Target, small ribosomal subunit protein eS24 from the Stenosarchaea group: MELEIINEKENPLLGRTEMTFKVIHPNGTPSLSDVRSKLAAIRDLANDSFIIEHVRGEYGRSSSVGDARIYASHDRMMGVESLYVLKRNGFVEEKGEDEDGE

Starting binder, a 125-residue nanobody (VHH): EVQLVESGGGLVEAGGSLRLSCVASGLDLSFAALAWFRQVPGQEREFVSHISRSGGTTYYADSVKGRFTISRDNAKNAMYLQMNELKPDDTAVYYCAAVLFSSSSYRFPETYLFWGQGTQVTVSS

Modelled complex:
Amino acid sequence: MELEIINEKENPLLGRTEMTFKVIHPNGTPSLSDVRSKLAAIRDLANDSFIIEHVRGEYGRSSSVGDARIYASHDRMMGVESLYVLKRNGFVEEKGEDEDGE
Amino acid sequence: EVQLVESGGGLVEAGGSLRLSCVASGLDLSFAALAWFRQVPGQEREFVSHISRSGGTTYYADSVKGRFTISRDNAKNAMYLQMNELKPDDTAVYYCAAVLFSSSSYRFPETYLFWGQGTQVTVSS
């Protein structure tokens, strides 16, 4: 698979960079883990500095578009991102159902 | 809030040496690629040096190659610029800058997300 950065937007207030990227995958849609590894290699990222929100296919093509957010610190990333995104990126384990009775 | 603070500037005679420091807060420098730029009043910021996130790749402007050495100490959350064989033409305000990813555009100020306030270096003849 090949990965290209389409757009980069800086968000100094949140201490992060927001990237849009394209994945070319003639052999089928790659896993999120594979996309994370490729992006980190291309941009020299620490594994605990970024998340990929999602990767979505482009109609009629063997390609997909995805969005990544790269943070100034791990604590900032863990504090800003939703639990759903953190779980998908492997930073939070799924626990059993919450039993608080609501 | 991310802050970068430069120190170590001052007045030095031509041929002398200075070591600049840049210390970060709110930013983990192990996540960042780092650079030094310099500026003379009335001119654009000039690229001086760049160091990759891992520290394995360094770049220098031709005017400083062999005289300046960029380095990082992630344990201290700091970057340094060792400046040797200083010349009057090196007189400028020196800025540290950081970005959260590697880019082939590392020579351009617009690539960098975070900036320090600068430290004055003055080299007398």

Residues are numbered sequentially along each chain, not by an antibody scheme. All structures and outcomes here were computed, and none was measured experimentally.

The site on the target combined a strand surface (including E8, E10, G15, R16, T17, M19 and I70), the stretch from I42 to S49, and the segment from Y71 to D75. In the starting model, the binder's CDR1 lay against target A72 and nearby residues, and its CDR2 met target D44. CDR3 covered the strands and reached target R43. Every mutation was made in the binder and compared with the current lead, initially the starting design.

## Trial 1: F101S

With F101S, the modelled interface deteriorated sharply. F101, in CDR3, had packed against target E8, T17, M19 and R43, whereas the serine variant could not be placed with confidence. Serine was probably too small to cover the surface that the ring had occupied.

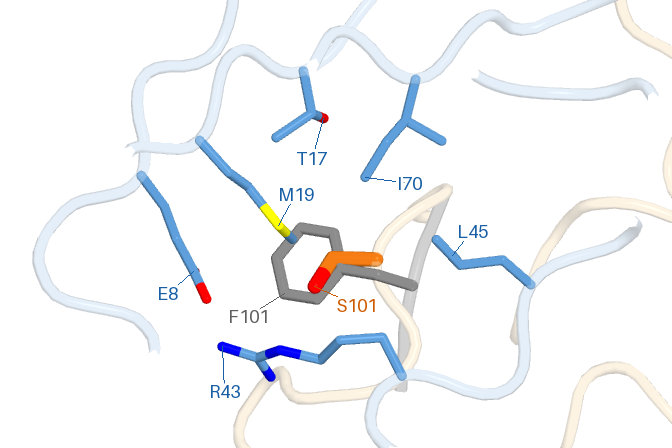
F101S overlaid on the earlier pose near target E8, T17, M19 and R43, with the old side chain gray, the new one orange and target residues blue. The close-ups each come from a single predicted structure, whose polar contacts are dashed; the text follows the consensus of the predictions, so the two can differ.

## Trial 2: R53F

R53F scored far below the current lead. In CDR2, R53 had formed a salt bridge with target D44, hydrogen-bonded to its backbone and packed along D44, L45 and A46. Phenylalanine can supply bulk but neither the charge nor the side-chain hydrogen bond, which may explain why no reliable pose emerged.

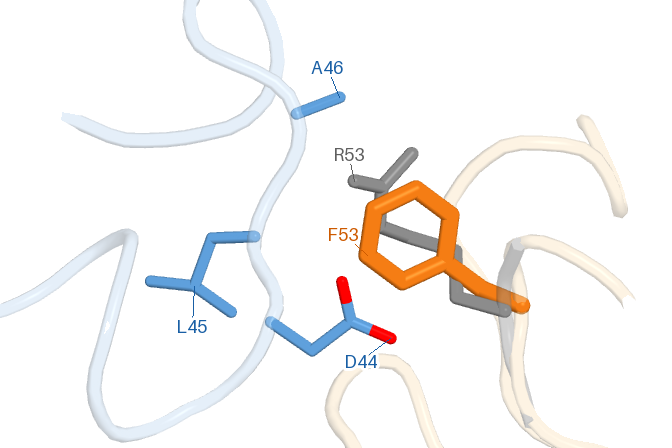
R53F superimposed on the earlier pose beside target D44, L45 and A46.

## Trial 3: S54G

S54G was predicted to be highly damaging. The CDR2 serine had only grazed target D44, yet the variant's position on the target became uncertain. So light a contact did not explain the loss, although glycine may have loosened the loop that presents R53.

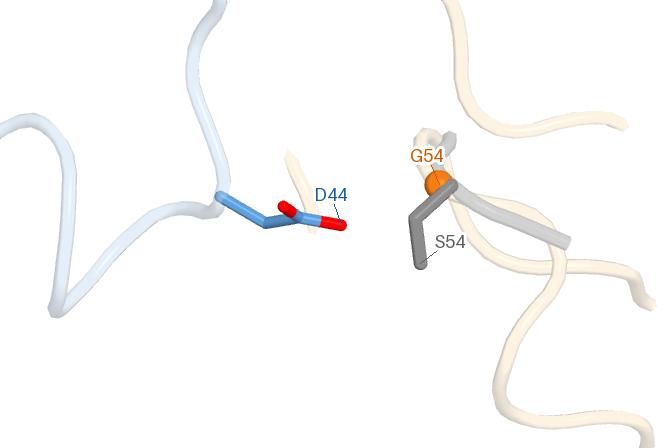
S54G overlaid on the earlier pose next to target D44.

## Trial 4: R53M+Y112E

The R53M+Y112E variant was predicted to bind much more weakly. It yielded no dependable pose. Methionine kept a long side chain at position 53 but could not form the salt bridge with target D44, while Y112, in CDR3, had made no steady target contact. The lost charge was a plausible cause, though the mutations were not separated.

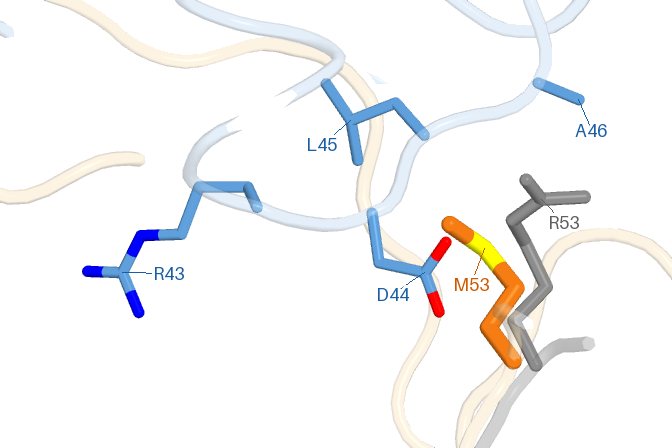
R53M superimposed on the earlier pose with target R43, D44, L45 and A46.

## Trial 5: R53M+Y112H

R53M+Y112H scored far below the current lead. Again the binder could not be confidently placed. The same result with histidine and glutamate at position 112 pointed toward the shared loss of R53 and its bonds to target D44, but a need for Y112 itself was not excluded.

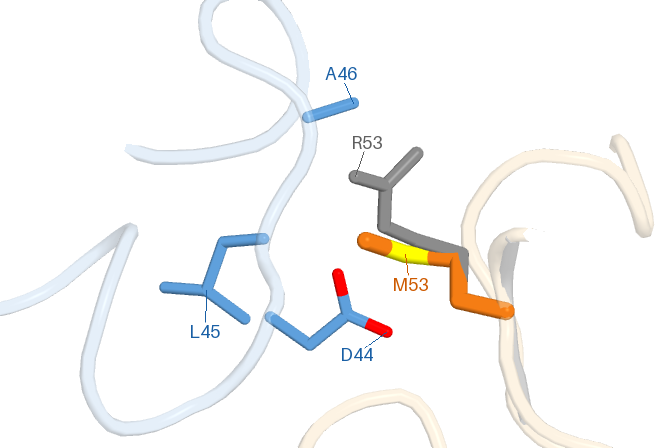
R53M overlaid on the earlier pose beside target D44, L45 and A46.

## Trial 6: L29I

The modelled interface improved with L29I, which was carried forward into the current lead. Neither leucine nor isoleucine at this CDR1 position touched the target consistently, so contacts offered no explanation. Isoleucine branches closer to the backbone and may have steadied the loop between the contacting binder residues D28 and F31.

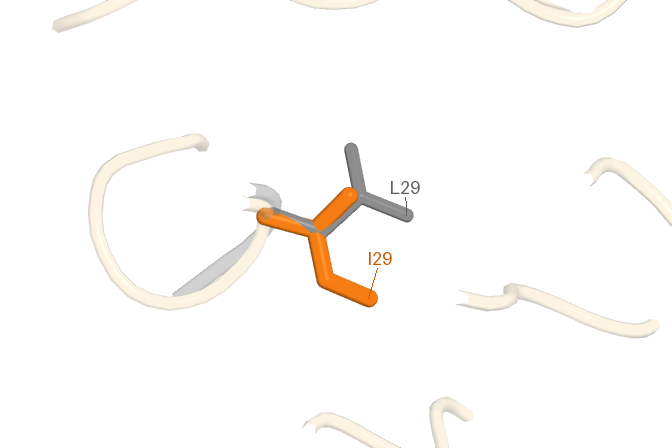
L29I in close-up, with no target residue near enough to be drawn.

## Trial 7: S102E

For S102E, the prediction was much weaker binding. S102, in CDR3, had hydrogen-bonded with target R43 through both backbone and side chain, and the variant had no well-defined pose. Glutamate might seem a natural partner for arginine, but the serine side chain had bonded to the backbone of R43. That close approach probably suited a short hydrogen-bond donor better than a longer acid.

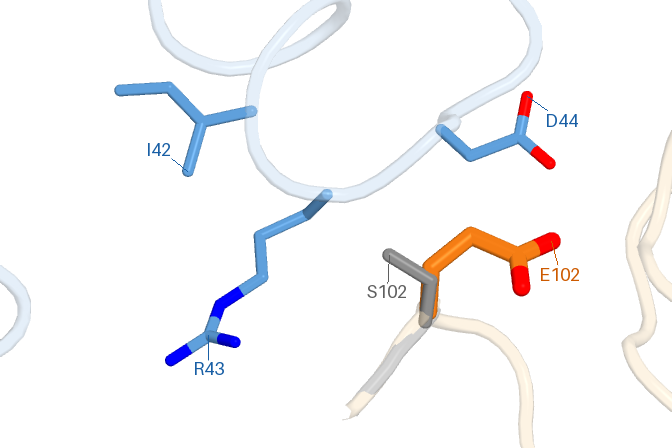
S102E superimposed on the earlier pose near target I42, R43 and D44.

## Trial 8: D28E+F101H

D28E+F101H was predicted to be advantageous, and both mutations joined L29I in the current lead. In CDR1, E28 kept the backbone hydrogen bond to target A72 and the packing on S73, and added a hydrogen bond to the backbone of H74. H101 still packed on target T17 and M19, but exchanged the phenylalanine's packing on E8 and R43 for hydrogen bonds to E10 and R43. Binder S102 also gained packing on target R43.

Glutamate's extra reach and histidine's polar ring both seemed suited to their surroundings, but neither could be credited alone.

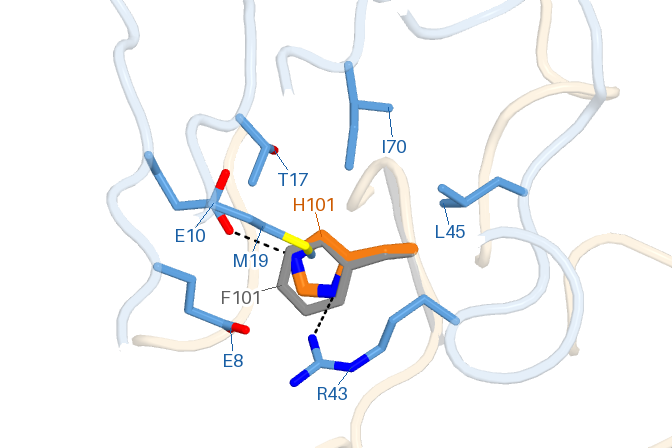
F101H among target E8, E10, T17, M19 and R43.

## Trial 9: T57N

T57N was predicted to be tolerated, scoring about level with the current lead, and was not retained. Neither residue at this CDR2 position made a steady target contact, consistent with a neutral exchange of small polar side chains.

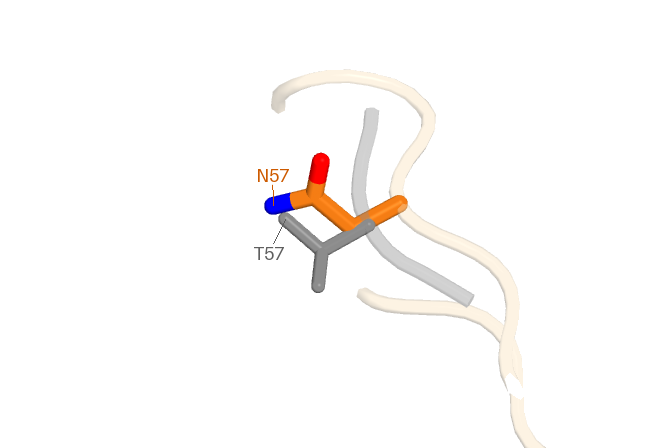
T57N in close-up, with no target residue close enough to appear.

## Trial 10: F108L

The F108L variant scored above the current lead and replaced it. This CDR3 position had no persistent target contact before or after, and binder H101 lost its hydrogen bond to target R43. The contacts therefore did not account for the gain, which may have come from how the smaller side chain let the loop settle.

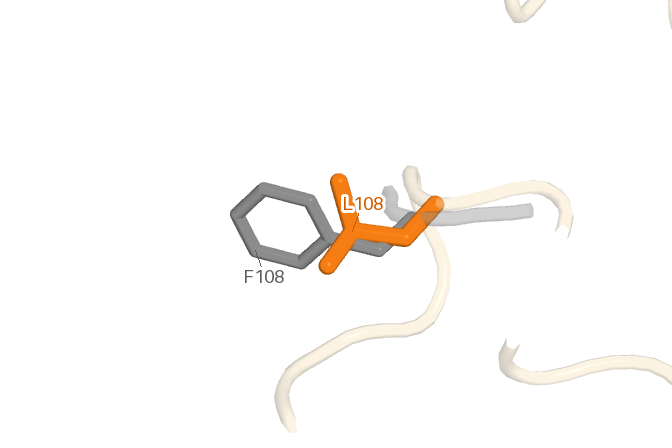
F108L in close-up, with no target residue within drawing range.

## Trial 11: F114Y

F114Y caused a large deterioration in the modelled interface. F114, in CDR3, had packed on target G15 and A72, but tyrosine only brushed them. Binder H101 regained its hydrogen bond to target R43 and lost the one to E10, S102 bonded to the backbone of target I42, and L113 lost its packing on target P12. The added hydroxyl probably fitted poorly against this small, nonpolar patch and shifted the loop.

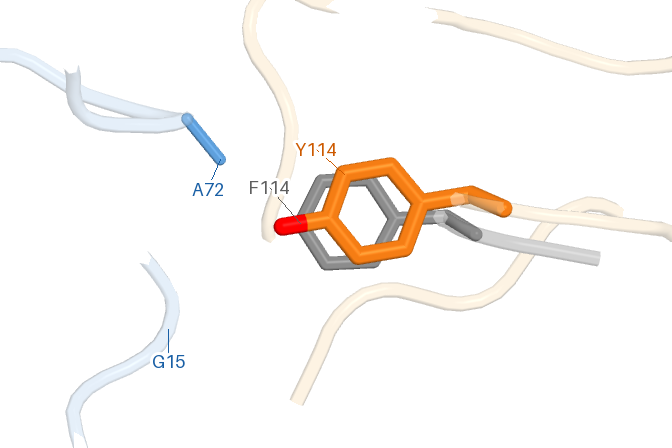
F114Y beside target G15 and A72.

## Trial 12: R53Q

R53Q was predicted to bind far more weakly than the current lead. R53 had been hydrogen-bonding to the backbones of target D44 and L45 as well as forming its salt bridge, and glutamine gave no trustworthy pose. Glutamine can donate hydrogen bonds but is shorter and neutral. Together with the phenylalanine and methionine results, this suggested a need for arginine's charge and reach.

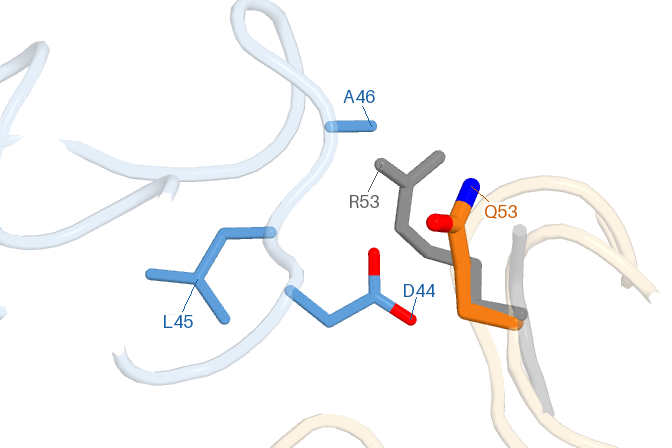
R53Q overlaid on the earlier pose with target D44, L45 and A46.

## Trial 13: A33S+H101L

A33S+H101L scored far below the current lead. Position 33, in CDR1, had no steady target contact in either form. L101 packed more broadly than histidine, on target E8, T17, M19, R43 and I70, but could not hydrogen-bond to E10. Binder R53 and S102 gained backbone hydrogen bonds to target D44 and R43, respectively, while F114 lost its packing on target G15. Extra packing may have been a poor substitute for the polar ring, although A33S could also have disturbed CDR1.

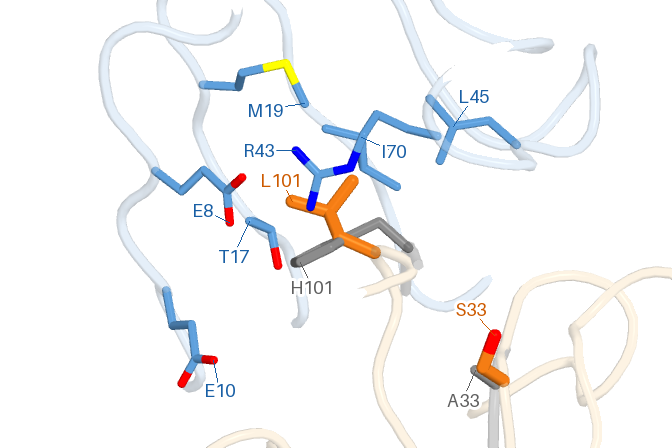
H101L and A33S, with target E8, E10, T17, M19, R43 and I70.

## Trial 14: L100W

The model predicted L100W to be severely damaging. L100, in CDR3, had packed against target I70, Y71 and A72, whereas the tryptophan variant found no convincing placement. The large indole probably exceeded the space available.

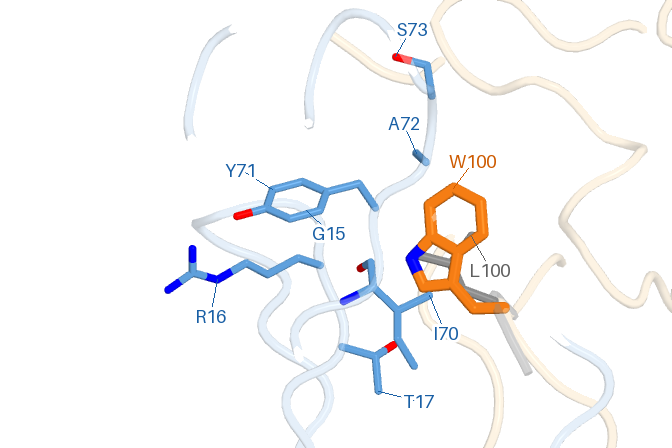
L100W superimposed on the earlier pose near target R16, I70, Y71 and A72.

## Trial 15: H101Y

With H101Y, the modelled interface deteriorated. Tyrosine kept the hydrogen bond to target E10 and the packing on T17 and M19, and added a hydrogen bond to E8 and packing on E8 and R43. Binder S102 also gained a backbone hydrogen bond to target R43. These additions did not explain the decline, but the longer side chain may have been harder to accommodate than histidine.

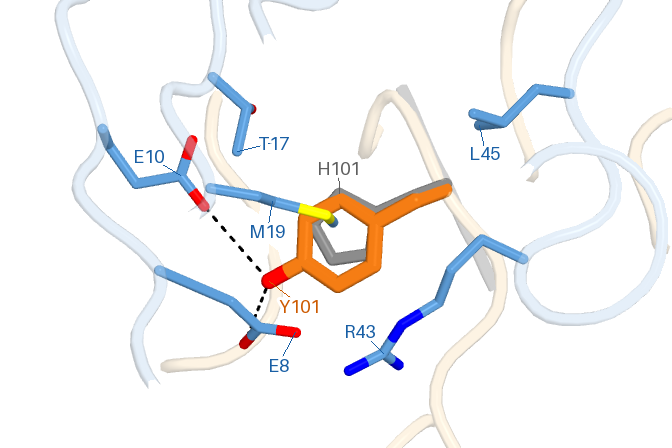
H101Y among target E8, E10, T17, M19 and R43.

## Trial 16: L100P

L100P scored far below the current lead. Proline still packed on target I70, Y71 and A72, while binder H101 gained a hydrogen bond to target T17 and L113 gained packing on target G15. The cost was not evident from the contacts. Proline restricts the backbone and lacks an amide hydrogen, so it may have strained CDR3.

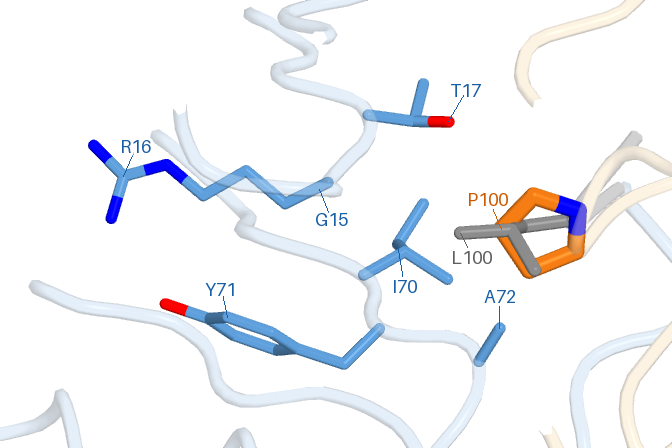
L100P beside target I70, Y71 and A72.

## Final design

The best design came from trial 10 and carried D28E+L29I+F101H+F108L. It scored far above the starting design, and its interface was predicted with confidence.

Final sequence: EVQLVESGGGLVEAGGSLRLSCVASGLEISFAALAWFRQVPGQEREFVSHISRSGGTTYYADSVKGRFTISRDNAKNAMYLQMNELKPDDTAVYYCAAVLHSSSSYRLPETYLFWGQGTQVTVSS

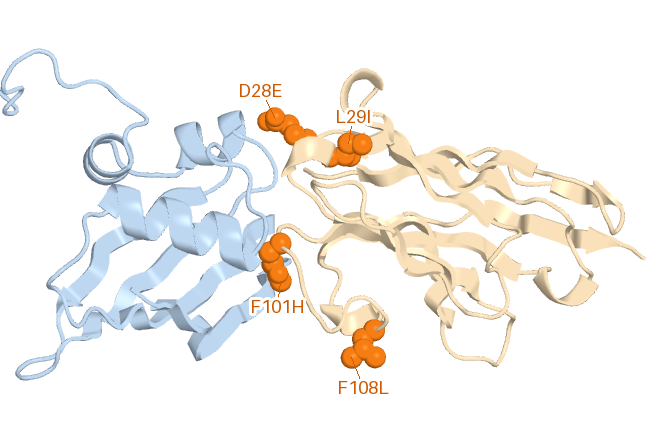
The final complex, with the target pale blue, the binder pale orange and the side chains that differ from the start as orange spheres.

## What the target wants from a binder

Opposite target D44, the predictions favored arginine at binder position 53 and serine at 54, which hydrogen-bonded to D44 in the final model. They favored a small hydrogen-bond donor at 102, against the backbone of target R43. At 101, they favored a compact ring over target T17 and M19, with histidine, which also bonded to E10, outscoring tyrosine.

Around target A72, the preference was for closely fitted nonpolar side chains: leucine at binder position 100 and phenylalanine at 114. Binder L27, F31 and L113 supplied further packing but were never varied, and E28, which reached the backbone of target H74, was tested only together with H101. Away from the contact surface, I29 and L108 were each favored.

The predictions argued against a neutral residue at 53, glycine at 54, tryptophan or proline at 100, serine at 101, glutamate at 102 and tyrosine at 114. Additional contacts alone were not a dependable sign of tighter predicted binding.